# Side-chain changes in a nanobody against an MmcB-related protein

The target was the DNA repair protein MmcB-related protein from Pseudomonadota.

Target sequence: MPGQLLARGVCRHLASQGFAVIEEFTPERGKRVDVMALGPNGEIWVVECKSSRADFMTDGKWRGYLEWCDRYFWAVDQDFPTDLLPDGTGLIIADAYDAEVLRMAPEEKLPGSRRNALIRKFAAQAARRLQLLRDPDFGLTPY

Starting nanobody, numbered sequentially along the chain: QVQLQESGGGLVQPGGSLRLSCAASGTISSSFLDGWYRQAPGKERELVASILISGRIKYAESVEGRFTISRDNVKNTLYLQMNSLKPEDTAMYYCRDLKSNSWGQGTQVTVSS

All structures and binding outcomes below were computed, and none was measured.

## 1. F32Y and L52I

Binder Phe32 in CDR1 had no steady target contact, while Leu52 in CDR2 lay against target Asp95. For this variant, the interface was predicted to bind far worse. No reliable pose emerged to explain why such conservative changes cost so much. The starting design remained the template.

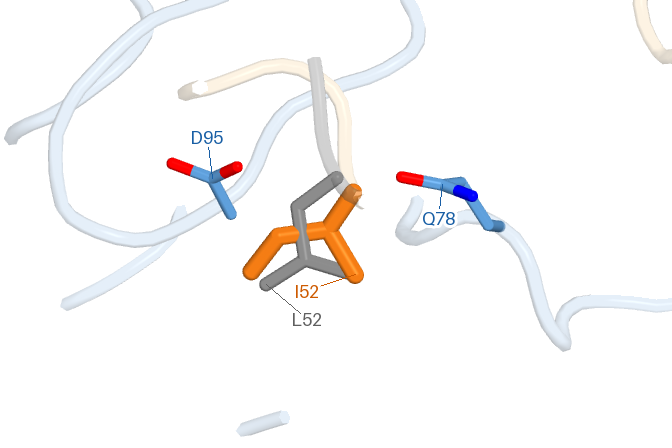
L52I near target Gln78 and Asp95, with the old side chain gray, the new one orange and target residues blue. These views use one predicted model apiece and draw its polar contacts as dashes; some don't hold up in repeat predictions, and the text doesn't count them.

## 2. I53L, L98I and S100T

Binder Ile53 in CDR2 touched target Ile93 and Asp98 through Glu100, and its backbone hydrogen-bonded to Gln78 and Asp95. In CDR3, Leu98 rested on target Gln78 and Ser100 made no lasting contact. The variant was modelled as a far worse binder than the template. Its placement was uncertain, leaving the cause unknown.

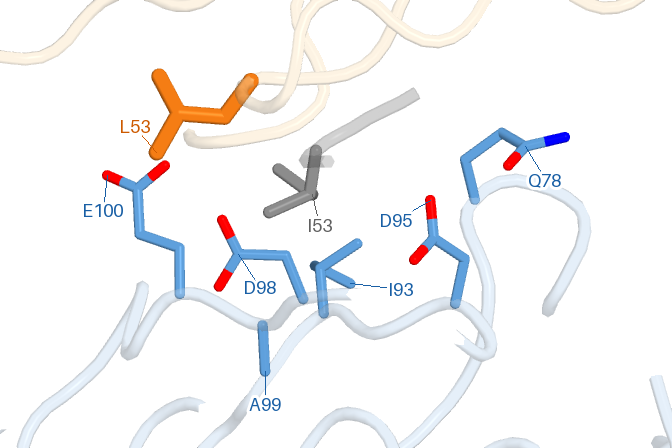
I53L beside target Ile93, Asp95 and Ala99.

## 3. R56L and L98V

Binder Arg56 in CDR2 leaned on target Tyr97, and Leu98 on target Gln78. One would expect this variant to bind more weakly than the template. Both replacements kept those partners, and binder Arg96 gained a salt bridge to target Asp79. The contacts did not explain the loss, although removing a positive charge near an acidic target loop may have contributed.

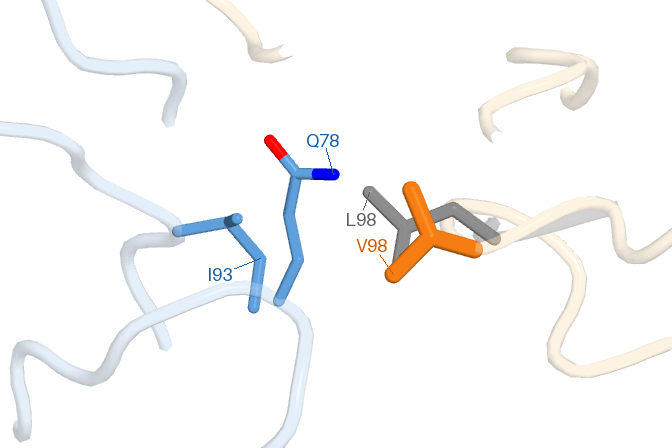
L98V beside target Gln78 and Ile93.

## 4. L52I, S54H and S100T

Binder Leu52 touched target Asp95, and Ser54 in CDR2 hydrogen-bonded to Asp95 and touched Tyr97. Ser100 had no steady partner. Predicted binding went up, and the variant became the template.

The pose shifted. His54 hydrogen-bonded to target His13 and the Ala99 backbone, and through its own backbone to Glu100. Ile52 moved onto target Gln78, while Thr100 only grazed Thr82 and Asp83. Binder Phe32 reached target Leu102, and binder Ile51 and Ile53 gave up their earlier backbone hydrogen bonds. Histidine, whose ring can both donate and accept hydrogen bonds, plausibly anchored the new pose, but its effect was not isolated.

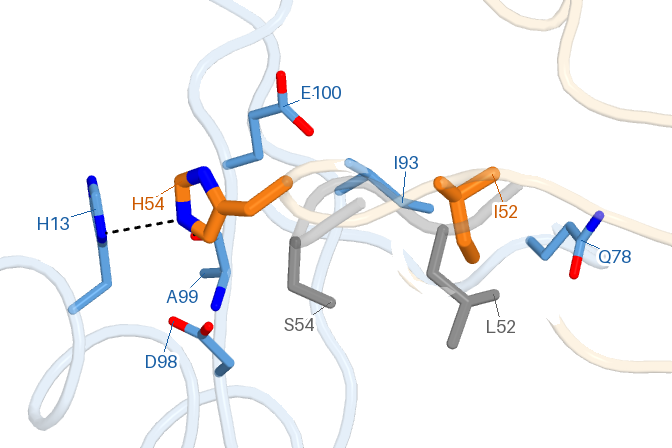
S54H and L52I near target His13, Gln78, Ala99 and Glu100, with the earlier binder overlaid on the variant's pose.

## 5. S50R and I53V

Binder Ser50 in CDR2 brushed target Gln78. Ile53 covered target Ile93, Ala94, Asp95, Asp98 and Ala99, with a backbone hydrogen bond to Glu100. These changes probably impaired binding severely. Arg50 formed a salt bridge with target Asp79, but Val53 lost Ala94 and Asp95, and both it and His54 let go of target Glu100. The new ion pair apparently could not offset a loosened CDR2.

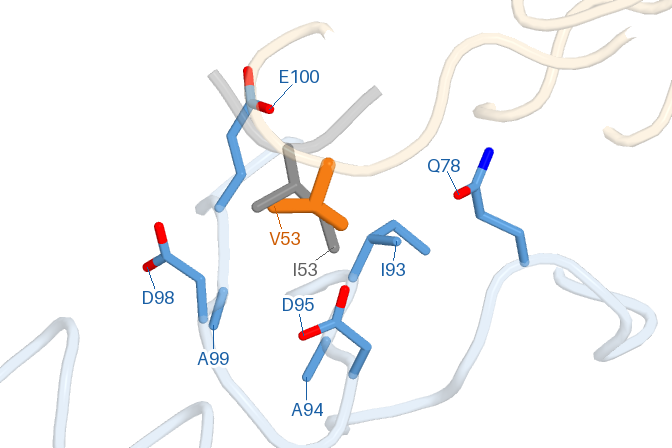
I53V among target Ile93, Ala94, Asp95 and Glu100.

## 6. F32K and D34T

In CDR1, binder Phe32 lay on target Leu102 and Asp34 hydrogen-bonded to target Gln78. The resulting interface was computed to bind worse. Lys32 stayed on Leu102 and added a salt bridge to target Glu100, while Thr34 made no steady contact. Losing the aromatic ring or the aspartate's hydrogen bond may have outweighed the charge pairing.

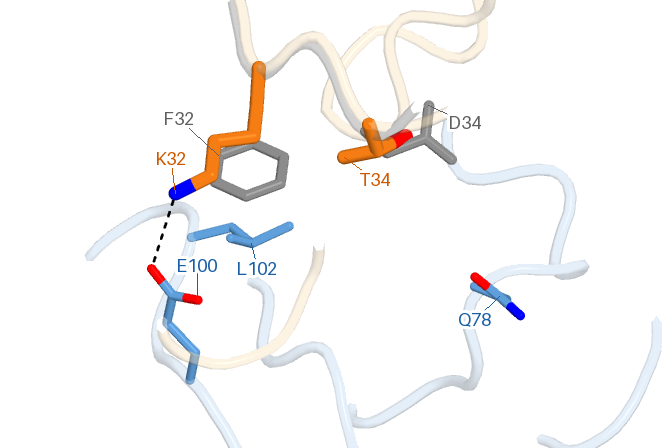
F32K and D34T with target Gln78, Glu100 and Leu102.

## 7. S50I, I53T and L98F

Binder Ser50 skimmed target Gln78, and Ile53 covered the patch around target Ile93 and Ala99. Leu98 touched target Gln78, Ile93 and Leu102, with a backbone hydrogen bond to Thr82. The variant was a far worse predicted binder than the template.

Ile50 settled on Gln78, and Phe98 extended to target Val76 and Asp77. Thr53, however, lost Ala94, Asp95 and the backbone bond to Glu100. A small polar residue probably suited that partly nonpolar patch poorly, and the added bulk elsewhere did not rescue the design.

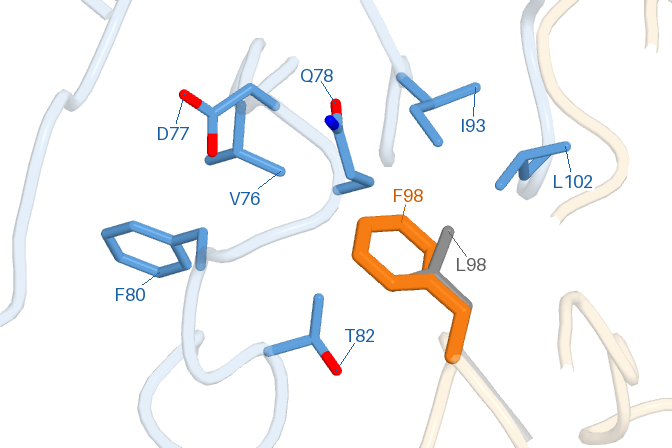
L98F among target Val76, Asp77, Gln78, Ile93 and Leu102.

## 8. R56E and L98N

In the template's pose, binder Arg56 formed salt bridges with target Asp95 and Asp98, while Leu98 touched target Gln78, Ile93 and Leu102. This variant would be expected to bind much more weakly. It could not be placed with confidence. Glutamate would likely repel the aspartates, and asparagine would put a polar amide beside hydrophobic side chains.

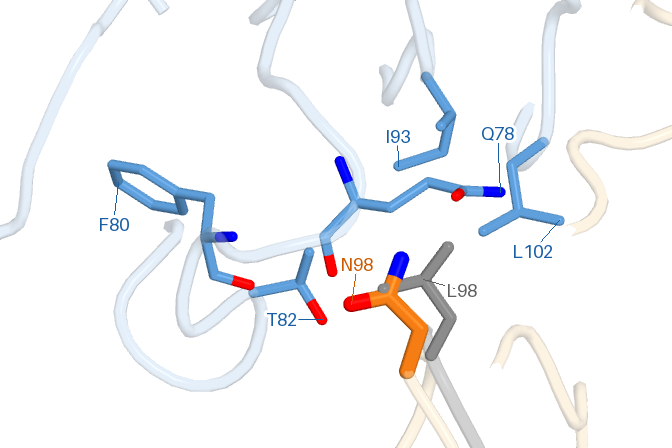
L98N near target Gln78, Ile93 and Leu102.

## 9. F32L, H54D and T100S

Binder Phe32 touched target Leu102, His54 bonded to target His13, Ala99 and Glu100, and Thr100 lightly met target Thr82 and Asp83. Modelled binding dropped sharply, and no dependable pose was found. Aspartate at 54 would lack histidine's reach and bring negative charge near target Glu100, though the other changes may also have mattered.

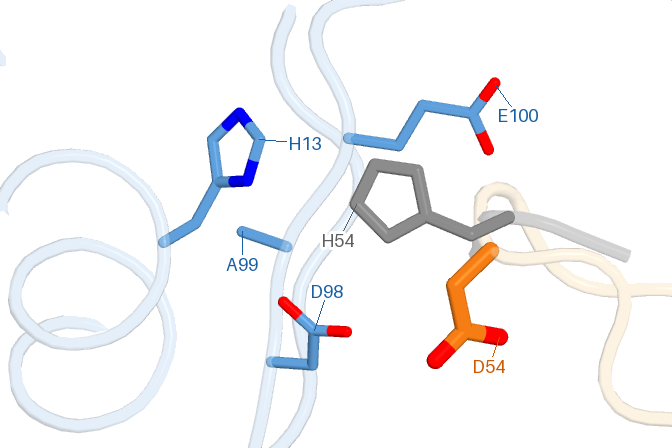
H54D near target His13, Ala99 and Glu100, with the variant overlaid on the template's pose.

## 10. I53V and K99L

Binder Ile53 spanned the patch from target Ile93 to Ala99. Lys99 in CDR3 lay on target Leu102, hydrogen-bonded to that residue's backbone and made a backbone bond to target Thr82. The changes amounted to a probable impairment of binding.

Leu99 kept the packing and the Thr82 bond but lost the bond to Leu102. Val53 again fell short of target Ala94 and Asp95, suggesting that it was too small for this site.

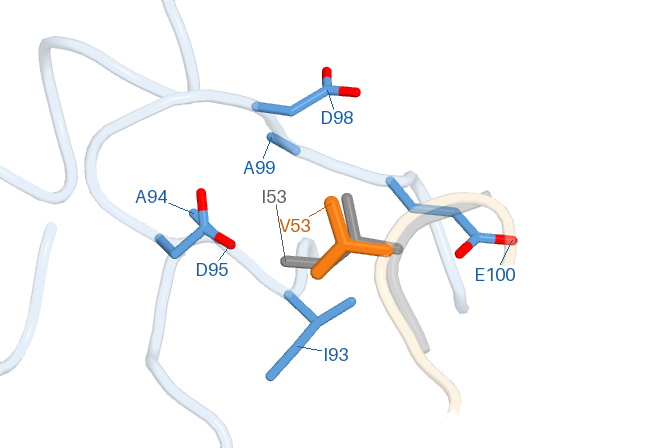
I53V beside target Ile93, Ala94, Asp95 and Ala99.

## 11. D34Y and T100I

Binder Asp34 hydrogen-bonded to target Gln78, and Thr100 sat at the margin of target Thr82 and Asp83. The variant's interface was predicted to bind worse. Tyr34 merely rested against Gln78, Ile100 found no steady partner, and binder Tyr37 also lost its hydrogen bond to Gln78. As in round 6, the glutamine's amide appeared to favor a polar partner at position 34.

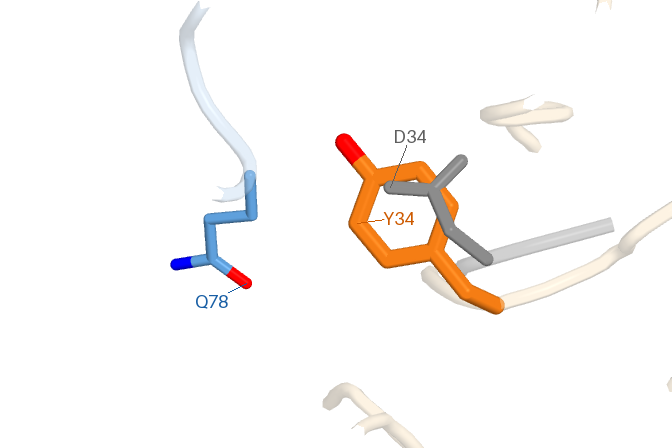
D34Y beside target Gln78.

## 12. S31T, H54G and L98R

Binder Ser31 in CDR1 had no regular contact, His54 linked target His13 to Ala99 and Glu100, and Leu98 touched target Gln78, Ile93 and Leu102. The variant was computed to be a far worse binder, with no trustworthy pose. Glycine would remove the side-chain hydrogen bonds at 54, and arginine might place a charge against nonpolar surface.

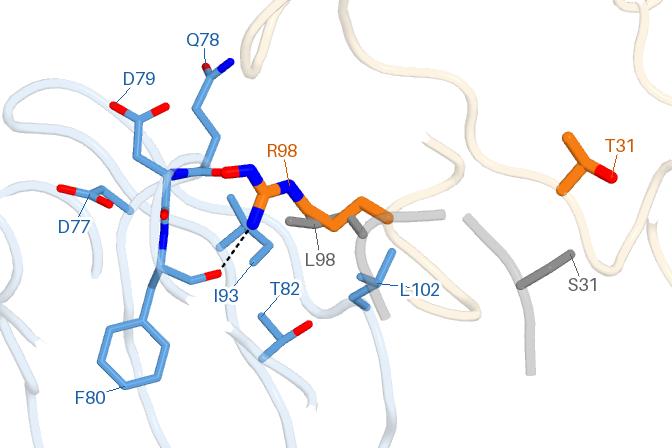
L98R and S31T with target Gln78, Thr82, Ile93 and Leu102.

## 13. I53L and L98I

Binder Ile53 covered target Ile93 through Asp95, Asp98 and Ala99, while Leu98 met target Gln78, Ile93 and Leu102. One would expect this variant to bind more tightly, and it became the template.

Both residues kept their backbone bonds, to target Glu100 and Thr82 respectively. Leu53 lost target Ala94 and Asp98, Ile98 lost Leu102, and binder Ile52 moved from target Gln78 to Ile93. These contacts did not account for the gain, which may have reflected a better fit of shape. The same changes, together with S100T, had fared badly in round 2, so their value apparently depended on the Ile52 and His54 background.

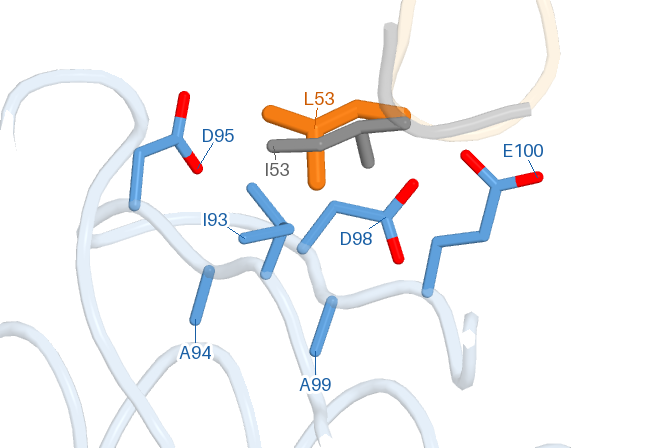
I53L among target Ile93, Asp95, Ala99 and Glu100.

## 14. F32Y and K99I

Binder Phe32 lay against target Glu100 and Leu102. Lys99 touched target Leu102 and hydrogen-bonded to its backbone. Predicted binding rose, and both changes were carried into the template.

Tyr32 kept the ring's packing and added a hydrogen bond to target Glu100. Ile99 gave up the bond to Leu102 but packed against both target Leu91 and Leu102, and regained a backbone bond to Thr82 lost in round 13. A hydroxyl facing a carboxylate and a hydrophobe facing leucines were both plausible sources of the gain. F32Y had been part of a poor variant in round 1, when position 32 was not yet engaged with the target.

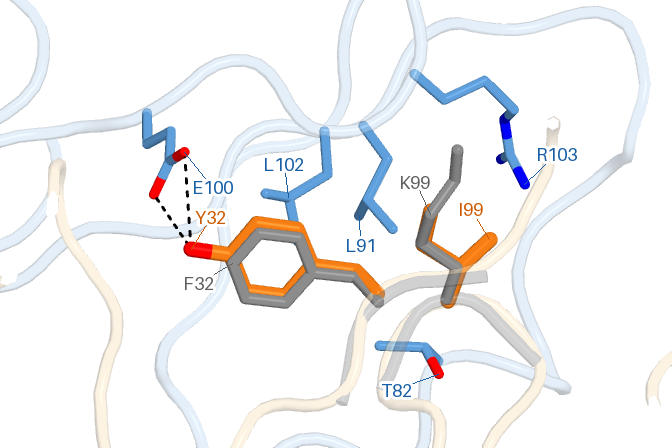
K99I and F32Y with target Thr82, Leu91, Glu100 and Leu102.

## 15. H54N and I98R

Binder His54 bonded to target His13, Ala99 and Glu100, while Ile98 touched target Gln78 and made a backbone bond to Thr82. The pair probably caused a large loss of binding, and the pose was unresolved. Asparagine may have been too short to replace histidine, or arginine ill suited to the site beside target Ile93.

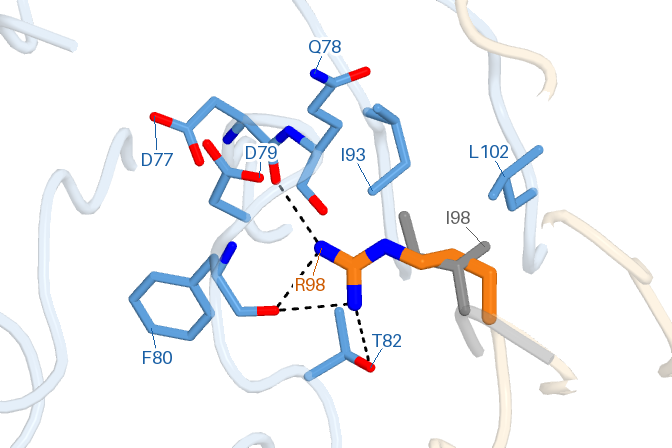
I98R near target Gln78, Thr82 and Ile93.

## 16. D34Q, L53I and H54Y

Binder Asp34 hydrogen-bonded to target Gln78, Leu53 covered the patch from target Ile93 to Ala99, and His54 bonded to target His13, Ala99 and Glu100. For this variant, the modelled interface bound far worse.

Gln34 and Ile53 preserved their predecessors' contacts. Tyr54 touched His13 and kept the backbone bond to Glu100, but lost the hydrogen bonds to His13 and Ala99. This pointed to position 54 as the likeliest cause, with ring packing a poor substitute for histidine's polar contacts.

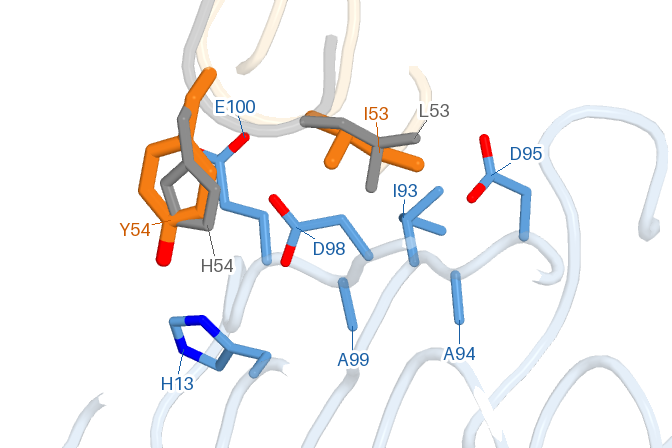
L53I and H54Y with target His13, Ile93, Ala99 and Glu100.

## 17. L53R and N101L

Binder Leu53 lay across target Ile93, Ala94 and Ala99 and the adjacent aspartates. Asn101 in CDR3 hydrogen-bonded to target Asp83. The variant was predicted to be a far worse binder than the template and yielded no credible pose. Arginine may have been too long and polar for the patch despite the nearby acids, and leucine could not supply asparagine's side-chain hydrogen bond.

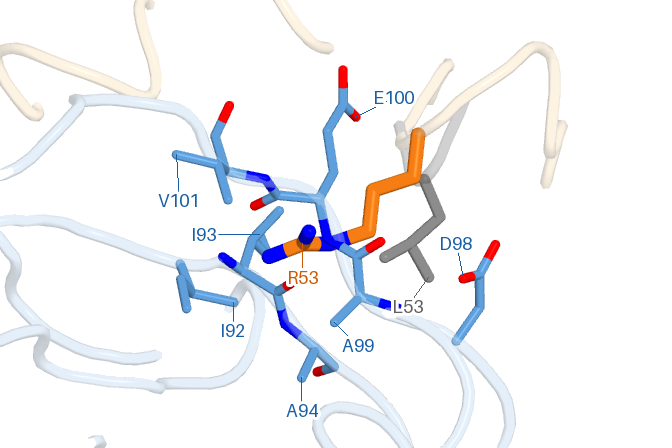
L53R near target Ile93, Ala94 and Ala99, with the variant overlaid on the template's pose.

The best design overall came from round 14 and carried F32Y, L52I, I53L, S54H, L98I, K99I and S100T. It was predicted to bind far better than the starting nanobody, with a confidently modelled interface.

Final sequence: QVQLQESGGGLVQPGGSLRLSCAASGTISSSYLDGWYRQAPGKERELVASIILHGRIKYAESVEGRFTISRDNVKNTLYLQMNSLKPEDTAMYYCRDIITNSWGQGTQVTVSS

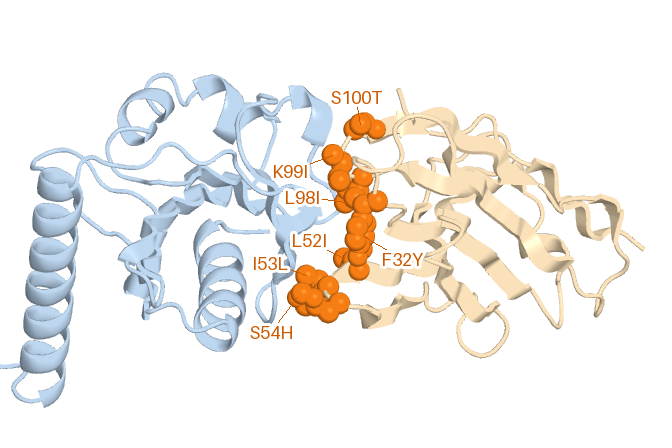
The final complex, with the target pale blue, the binder pale orange and side chains that differ from the start as orange spheres.

## What the predictions favored against this target

The predictions favored aliphatic side chains over the target's exposed strands, bordered by polar partners. Changes were always made in groups, so the preferences at single positions are inferences.

In CDR2, the preferred residues were Ile52 against target Gln78 and Ile93, Leu53 across target Ile93 to Ala99, His54 bonding to target His13, Ala99 and Glu100, and Arg56 paired with target Asp95. In CDR3, they were Ile98 on target Gln78, Ile99 on target Leu91 and Leu102, and Asn101 bonding to target Asp83. The backbone of binder 98 and 99 held target Thr82, and binder Arg96 bonded to the target Gln78 backbone. In CDR1, Tyr32 suited target Glu100 and Leu102, while Asp34 suited target Gln78.

The predictions disfavored variants that replaced binder His54 or Asp34, removed the positive charge at 56, put smaller or charged residues at 53, or put polar or aromatic ones at 98. An added salt bridge or a broader contact did not by itself signal improvement, and changes that fared badly in one pose could be favored in another.